# Redesigning a nanobody against a winged helix-turn-helix regulator

A lysine at the end of a target helix stands out in this site: its positive charge meets an acidic residue in the binder's longest loop. The target is a winged helix-turn-helix transcriptional regulator from Nitrososphaera, possibly a single domain of it, and the binder is a nanobody. The structures and the binding effects are all computed, the latter by scoring modelled interfaces; nothing here is measured, and real binding remains unknown.

Target sequence: MKRDRRNFYPSLRVISKILRILLENPTITRTDLCQKAGLNYSRFLNHLDWLGQKGIIELKLDSCRVVVTLTKNGREFTMMLNQNNIR

Starting nanobody: QVQLQESGGGLVQAGGSLRLSCAASRSLSNVFMMNWYRQPPGMQRELVATITSDGNTNYADSVKGRFTISRDRARNTVYLQMNSLKPEDTGVYYCNAEAINLSEYRIYSYWGQGTQVTVSS

This is the structural model for those sequences.
């Protein structure tokens, strides 16, 4: 039996947008990321949580703030999406 | 849809080894990431190991050097070799696959039912 948090199936459009912003903005807060992505906050948080649970992103302390960053696996995943023209 | 079935769990003495298998019901060609998670008693599920479609691997700090994830593409199977097992490794181990579905433009998660690993002191 499939055990996930709510049958959440991330949108490739939302995922690719978030990941593209992270490539261009290696040190960005959650609020700024959500703003740049132009997403509803709830939808943004669901996708971000999924990305974290899969080890694609992580939260890091940068100076005196918490930022969202791509992991090694996250950069590889982002490159794969770009190579297949998934936007 | 992909069905995943874990096997290889059981009871083992501390310091022992187990090899978990995760067999997929069909080809994993659209799967970009295979993961092993574990859920220790009374705790939240945690990521243990990852293998990407390119063969790159990553591990939780608590298992580095002891666990190895690998993939047999011909058999549609992912393995977790667990060496030097500790009581802290006790839990239910879940196989997970993340697949791209281009017709729906979504990522689909597939999970196995889990296999119990118990490490006795």
């Amino acid at each position: 039996m499939k055990r996930d948090r709510r049958n959440f199936y991330p949108s490739l459009r939302v995922i690719s947008k978030i990941l593209r912003i992270l490539l261009e903005n290696p040190t960005i807060t959650r609020t700024d990321l959500c703003q740049k992505a132009g997403l509803n906050y709830s939808r943004f948080l669901n996708h971000l949580d999924w990305l974290g649970q899969k080890g694609i992103i992580e939260l890091k302390l940068d100076s005196c703030r918490v930022v969202v960053t791509l992991t090694k696996n996250g950069r590889e995943f982002t490159m794969m999406l770009n190579q297949n023209n998934i936007r | 849809q992909v069905q995943l079935q874990e096997s290889g769990g059981g009871l083992v003495q501390a310091g022992g080894s187990l090899r978990l298998s995760c067999a997929a019901s069909r080809s994993l060609s659209n799967v970009f990431m295979m993961n092993w998670y574990r859920q220790p008693p009374g705790m939240q599920r945690e990521l243990v190991a990852t293998i990407t479609s390119d063969g790159n691997t990553n591990y939780a700090d608590s298992v580095k050097g002891r666990f190895t994830i690998s993939r047999d593409r011909a058999r549609n199977t992912v393995y977790l070799q667990m060496n030097s097992l500790k009581p802290e490794d006790t839990g239910v181990y879940y196989c997970n696959a993340e697949a791209i579905n281009l017709s729906e433009y979504r990522i689909y998660s597939y999970w196995g039912q889990g296999t119990q690993v118990t490490v006795s002191s």

Numbering runs sequentially along each chain, not by an antibody scheme. The lysine is target Lys54, modelled in a salt bridge with binder Glu98 and a hydrogen bond with binder Asn96. Both belong to CDR3, which supplies most of the interface. Its Ile100 and Ile107 meet nonpolar target residues such as Leu12, while Tyr105 lies across Leu12, Arg13, Ile86 and Arg87. From CDR2, Asn56 hydrogen-bonds to target Glu76.

Each design below is compared with the working design, the best so far.

## T52L

According to the structural model, T52L increases binding to the target. Position 52 is in CDR2, where the threonine only grazes target Asn73 and Glu76. Leucine settles against Glu76. A likely reason is its larger nonpolar surface, which can cover the carbon portion of the glutamate side chain. The swap is carried forward.

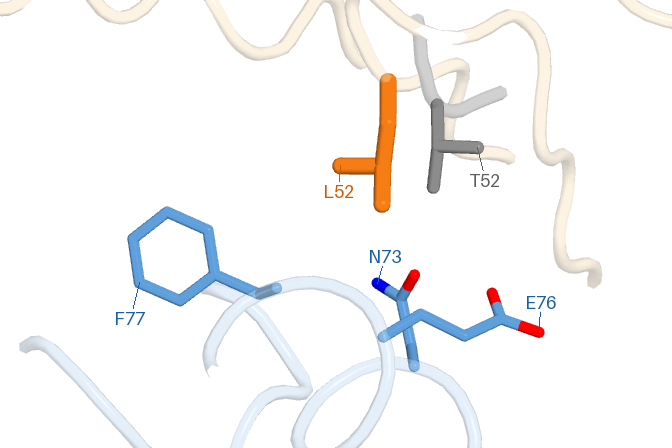
Close-up of T52L, with the old side chain in gray, the new one in orange and target residues Asn73, Glu76 and Phe77 in blue. These views use one predicted model apiece and draw its polar contacts as dashes; the discussion ignores those that don't recur across predictions.

## Y105L + I107V

Binding with Y105L + I107V is predicted to worsen. Both positions are in CDR3. Tyr105 touches target Leu12, Arg13 and Arg87, and its side chain hydrogen-bonds to the backbone of Arg87. Leucine keeps the Leu12 and Arg13 contacts but loses Arg87. Val107 retains isoleucine's contacts with Pro10, Leu12 and Trp50, so the loss probably lies at 105, though this pair cannot prove it. The working design stays as it was.

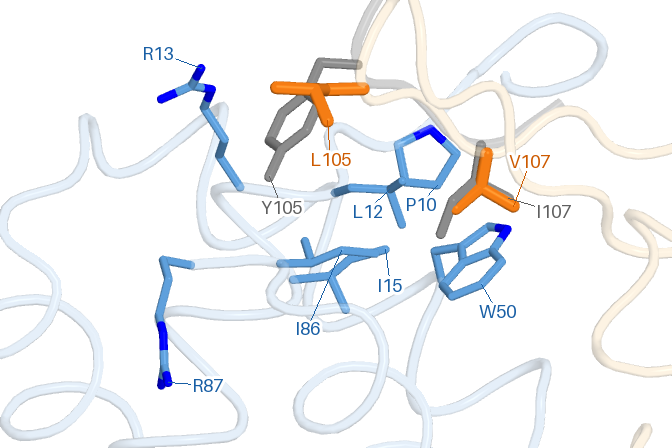
Close-up of Y105L and I107V beside target residues Pro10, Leu12, Arg13, Ile15, Trp50, Ile86 and Arg87.

## N58S + E98D

In a word, N58S + E98D is predicted to be better. In CDR2, serine preserves asparagine's hydrogen bond to target Asn73. In CDR3, aspartate keeps glutamate's salt bridge with Lys54 while giving up contact with Trp50. Binder Met33 also shifts from Ile56 to Lys54. The shorter acid still matches the lysine's charge, but the contacts do not show which swap brings the gain. Both enter the working design.

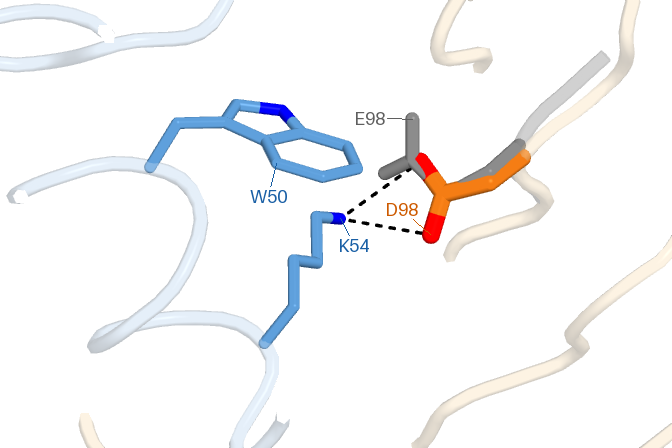
Close-up of E98D beside target residues Trp50 and Lys54.

## R106L + Y108H

The verdict on R106L + Y108H is unchanged predicted binding. Arg106, in CDR3, hydrogen-bonds to the backbone of target Tyr9 and touches Pro10. Leucine drops that bond and rests on Tyr9 and Ser11 instead. His108 still covers Tyr9, as the tyrosine did. New nonpolar contact may offset the lost hydrogen bond. Neither swap is kept.

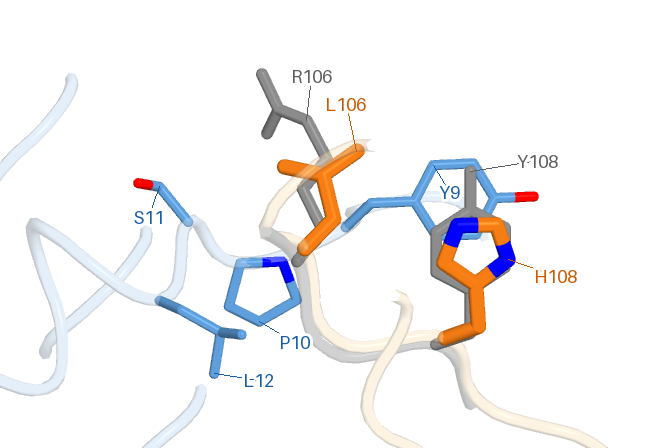
Close-up of R106L and Y108H beside target residues Tyr9, Pro10, Ser11 and Leu12.

## R106M + I107M

Binding-wise, the R106M + I107M variant is predicted to be unchanged. Met106 loses the arginine's hydrogen bond to Tyr9 and makes only light contact with the target. Met107 keeps isoleucine's place against Pro10, Leu12 and Trp50, along with the backbone pairing to Pro10. One nonpolar side chain plausibly stands in for another at 107. The working design does not change.

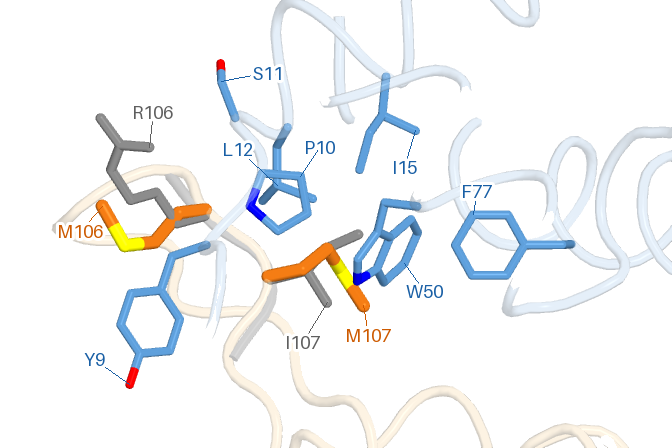
Close-up of R106M and I107M beside target residues Tyr9, Pro10, Ser11, Leu12, Ile15, Trp50 and Phe77.

## L102F + Y105V

The modelled guess is that L102F + Y105V weakens binding greatly. Leu102, in CDR3, has no lasting target contact in the working design, whereas phenylalanine reaches Met80, Asn84 and Ile86. Val105, however, loses both the side-chain bond to Arg87 and the backbone pairing with Leu12. Valine is smaller than tyrosine and has no hydroxyl, which probably outweighs the new contacts at 102. Neither swap is carried forward.

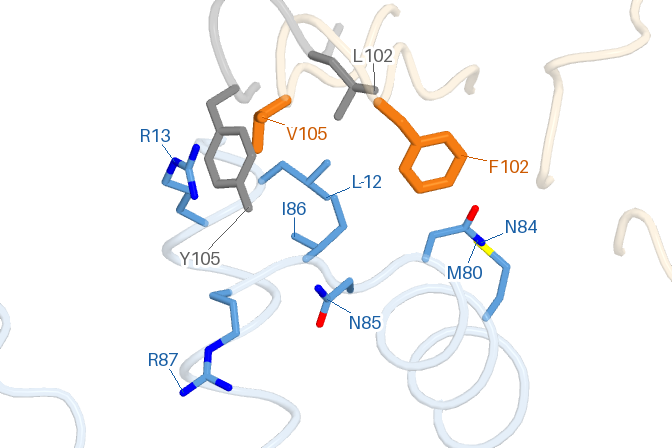
Close-up of L102F and Y105V beside target residues Leu12, Arg13, Met80, Asn84, Asn85, Ile86 and Arg87.

## Y105L

According to the structural model, Y105L alone decreases binding to the target by a wide margin. Leu105 keeps its backbone pairing with Leu12 and its contact with Arg13, but nothing reaches Arg87. Binder Ile100 also loses Ile86. Leucine can be nonpolar like the tyrosine ring, yet it has no hydroxyl to replace the missing hydrogen bond. Tyr105 stays.

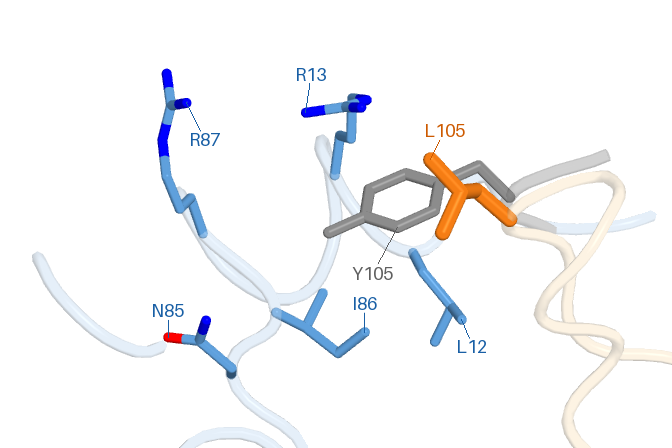
Close-up of Y105L beside target residues Leu12, Arg13, Asn85, Ile86 and Arg87.

## R106H

Binding with R106H is predicted to worsen. Histidine gives up the arginine's hydrogen bond to the backbone of Tyr9 but lies against Tyr9, Pro10 and Ser11. The lost bond is not a sufficient explanation, since the paired leucine and methionine designs lose it too and hold level. The contacts leave this result unexplained. Arg106 stays.

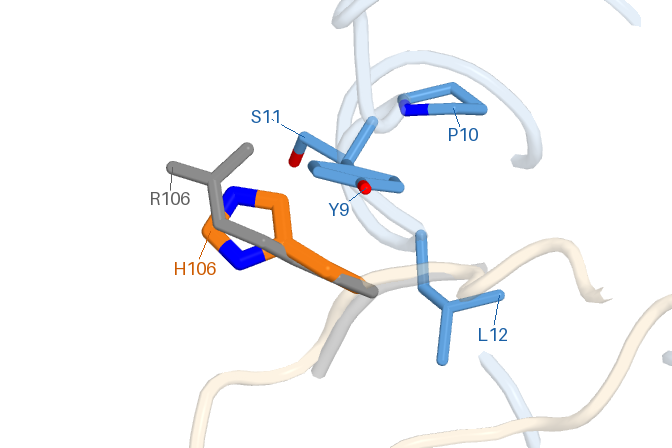
Close-up of R106H beside target residues Tyr9, Pro10, Ser11 and Leu12.

## T57S + Y105L

In a word, T57S + Y105L is predicted to be much worse. Position 57, in CDR2, has no steady target contact with either threonine or serine. Leu105 again loses Arg87, and binder Arg106 loses Pro10. Because Y105L alone is also far worse, the missing tyrosine probably accounts for most of the drop. The working design is retained.

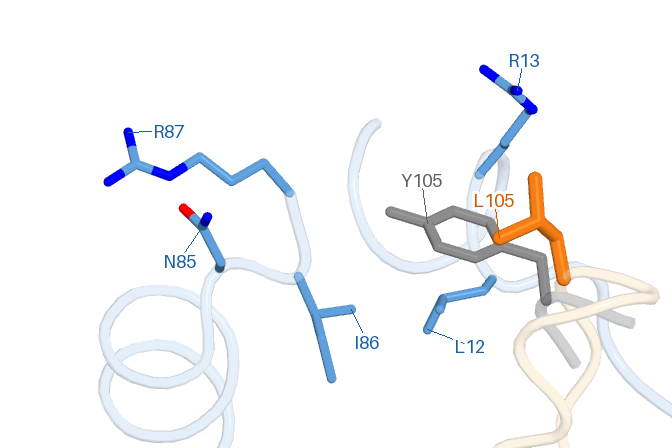
Close-up of Y105L, from the design that also carries T57S, beside target residues Leu12, Arg13, Asn85, Ile86 and Arg87.

## N96L + Y105R

The verdict on N96L + Y105R is strongly reduced predicted binding. In CDR3, Leu96 cannot replace asparagine's hydrogen bond to Lys54. Arg105 does keep a side-chain bond to the backbone of Arg87, but no longer covers Leu12 or Arg13. Placing a positive charge near two target arginines is a plausible further cost. The two swaps cannot be separated, and neither is kept.

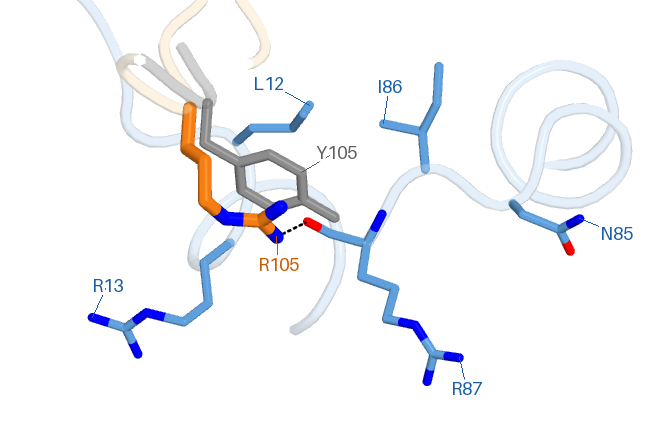
Close-up of Y105R beside target residues Leu12, Arg13, Asn85, Ile86 and Arg87.

## N56D + L102W

Binding-wise, the N56D + L102W variant is predicted to be impaired. Asp56, in CDR2, brings a negative charge close to target Glu76, where repulsion is likely. Trp102 gains contact with Leu12, Asn84 and Ile86, but Tyr105 loses its hold on Arg87 and Ile100 loses Ile86. Either swap could be responsible. The working design keeps Asn56 and Leu102.

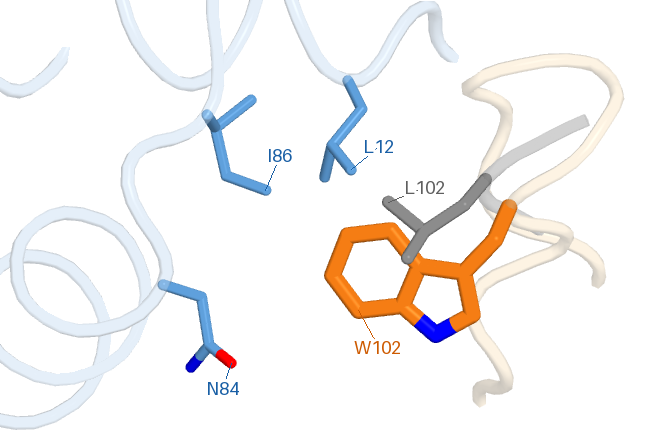
Close-up of L102W beside target residues Leu12, Asn84 and Ile86.

## Y105F

The modelled guess is that Y105F weakens binding. Phenylalanine keeps the aromatic ring, the backbone pairing with Leu12 and the contact with Arg13. It loses the hydrogen bond to the backbone of Arg87 and the contact with that residue. Since this swap removes only the hydroxyl, that group probably contributes to the tyrosine's value. Tyr105 stays again.

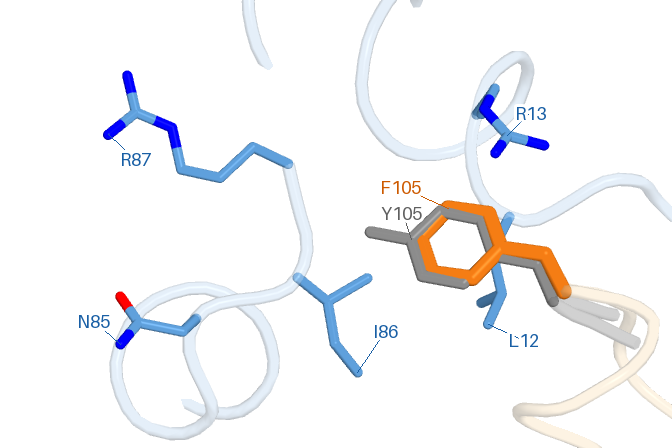
Close-up of Y105F beside target residues Leu12, Arg13, Asn85, Ile86 and Arg87.

## R106N

According to the structural model, R106N leaves binding to the target unaffected. Asparagine loses the arginine's hydrogen bond and its contact with Pro10, but rests on Tyr9. Binder Leu52 also picks up Asn73. The arginine's charge and length therefore seem dispensable here. The swap is not carried forward.

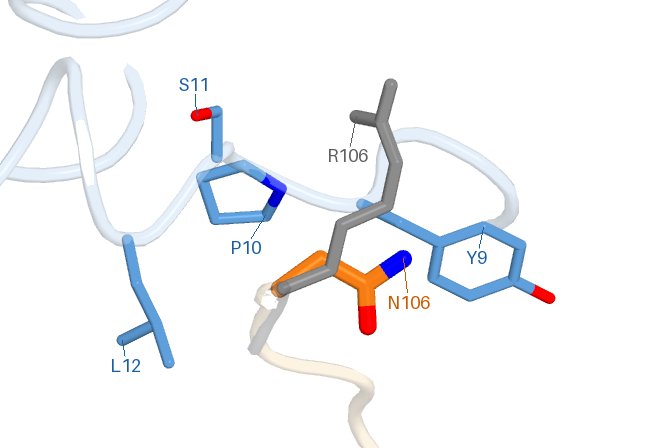
Close-up of R106N beside target residues Tyr9, Pro10, Ser11 and Leu12.

## Y108H

Binding with Y108H is predicted to hold. Histidine, like tyrosine, lies against target Tyr9, and binder Arg106 now touches Tyr9 as well. Both side chains at 108 are aromatic, which probably explains why one can replace the other. Tyr108 remains in the working design.

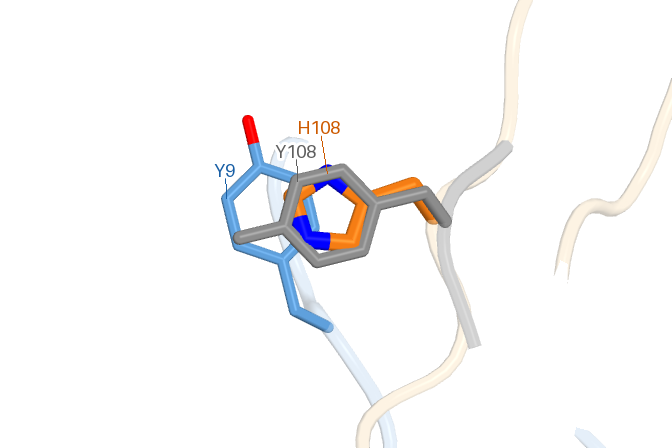
Close-up of Y108H beside target residue Tyr9.

## L52N + Y105G

In a word, L52N + Y105G is predicted to be worse. Asn52 makes only slight contact with Glu76, undoing leucine's cover. Gly105 keeps the backbone pairing with Leu12 but has no side chain to reach Arg13 or Arg87. Both losses may contribute, although the contacts do not explain why this drop is smaller than that of Y105L alone. Neither swap is kept.

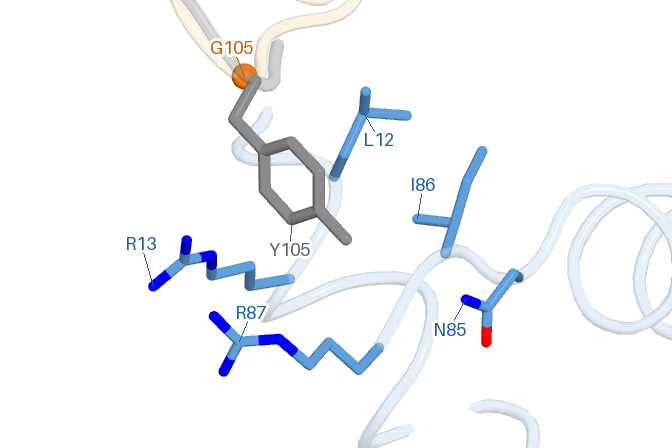
Close-up of Y105G beside target residues Leu12, Arg13, Asn85, Ile86 and Arg87.

## Y105I + R106K

The verdict on Y105I + R106K is strongly reduced predicted binding. Ile105 loses the Arg87 bond and the backbone pairing with Leu12. Lys106 barely meets the target, and neighboring Ile107 loses its backbone pairing with Pro10. Isoleucine has no hydroxyl to restore the bond to Arg87, a likely part of the cost. The working design is unchanged.

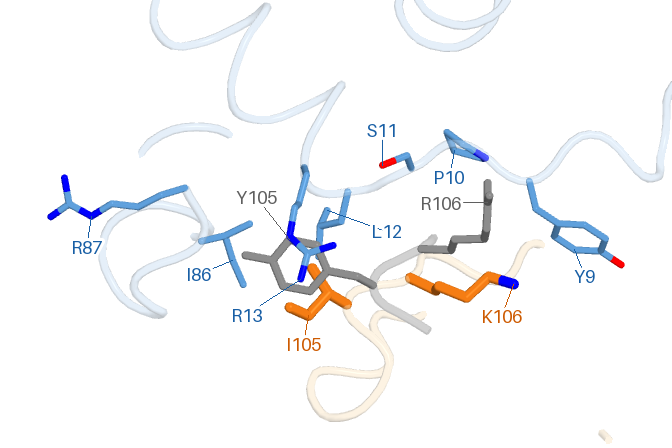
Close-up of Y105I and R106K beside target residues Tyr9, Pro10, Ser11, Leu12, Arg13, Ile86 and Arg87.

## S58I + R106M

Binding-wise, the S58I + R106M variant is predicted to be impaired. Ile58 still touches target Asn73 but cannot keep serine's hydrogen bond to it. Met106 again has only light contacts. As methionine at 106 held level alongside I107M, the loss of polarity at 58 is the likelier cause, though not an isolated one. Ser58 and Arg106 stay.

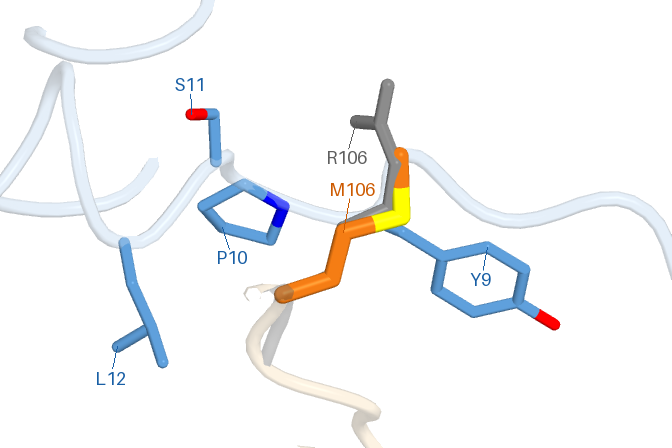
Close-up of R106M beside target residues Tyr9, Pro10, Ser11 and Leu12.

## D54N + R106L

The modelled guess is that D54N + R106L strengthens binding. Asp54, in CDR2, sits near target Glu76, negative beside negative; asparagine removes that probable repulsion. Leu106 trades the arginine's bond to Tyr9 for contact with Arg3 and Tyr9. Elsewhere, binder Glu104 gains a salt bridge with Arg3, and Tyr108 reaches Met1. The pair does not reveal which swap matters more. Both join the working design.

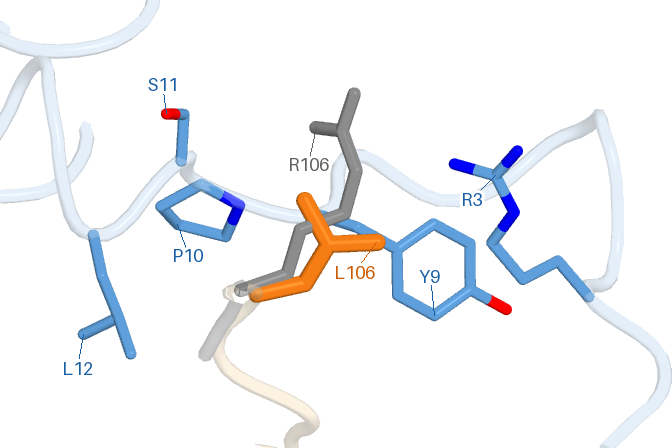
Close-up of R106L beside target residues Arg3, Tyr9, Pro10, Ser11 and Leu12.

## The final design

The overall best design carries T52L + D54N + N58S + E98D + R106L. It is predicted to bind far better than the starting nanobody, through a confidently modelled interface.

Final nanobody: QVQLQESGGGLVQAGGSLRLSCAASRSLSNVFMMNWYRQPPGMQRELVATILSNGNTSYADSVKGRFTISRDRARNTVYLQMNSLKPEDTGVYYCNADAINLSEYLIYSYWGQGTQVTVSS

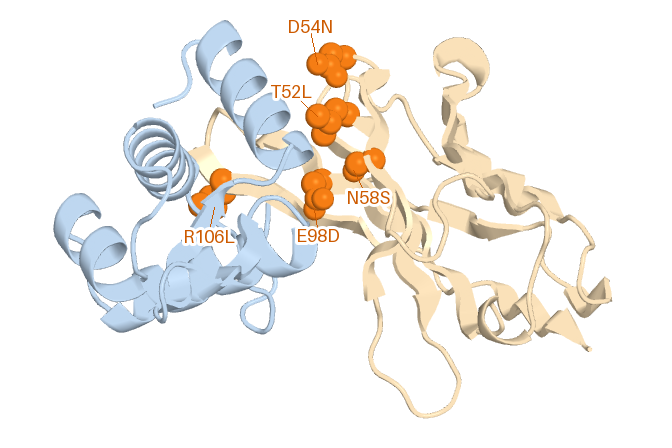
The whole final complex, with the target in pale blue, the binder in pale orange and the side chains that differ from the start as orange spheres.

## What this target wants from a binder

The predictions favor a tyrosine at 105 above all. Phenylalanine and leucine each lose ground alone, and every design with valine, isoleucine, glycine or arginine there also falls, though always with a second swap. The site appears to reward an aromatic ring and a hydroxyl together: phenylalanine keeps only the ring, and arginine's bond to Arg87 does not rescue its design.

Around Lys54, they favor an acid at 98 and a polar Asn96. Aspartate arrives with a gain, but alongside N58S; leucine at 96 is tried only beside a damaging change at 105.

Near Glu76, they favor leucine at 52 and neutral side chains at 54 and 56. Added negative charge is best avoided, although the evidence at 54 and 56 comes from paired swaps. At 58, a small polar residue facing Asn73 looks safer than isoleucine, with the same caution.

Facing Tyr9, position 106 is tolerant: asparagine holds level alone, leucine and methionine do so in pairs, and histidine is unfavorable for reasons the contacts do not show. Leucine's later gain comes with D54N. Position 108 accepts either tyrosine or histidine.

At 107, a nonpolar residue keeps contact with Pro10, Leu12 and Trp50. At 102, larger aromatic residues add contacts, but neither design carrying one improves. New contact alone is a poor reason to disturb Tyr105.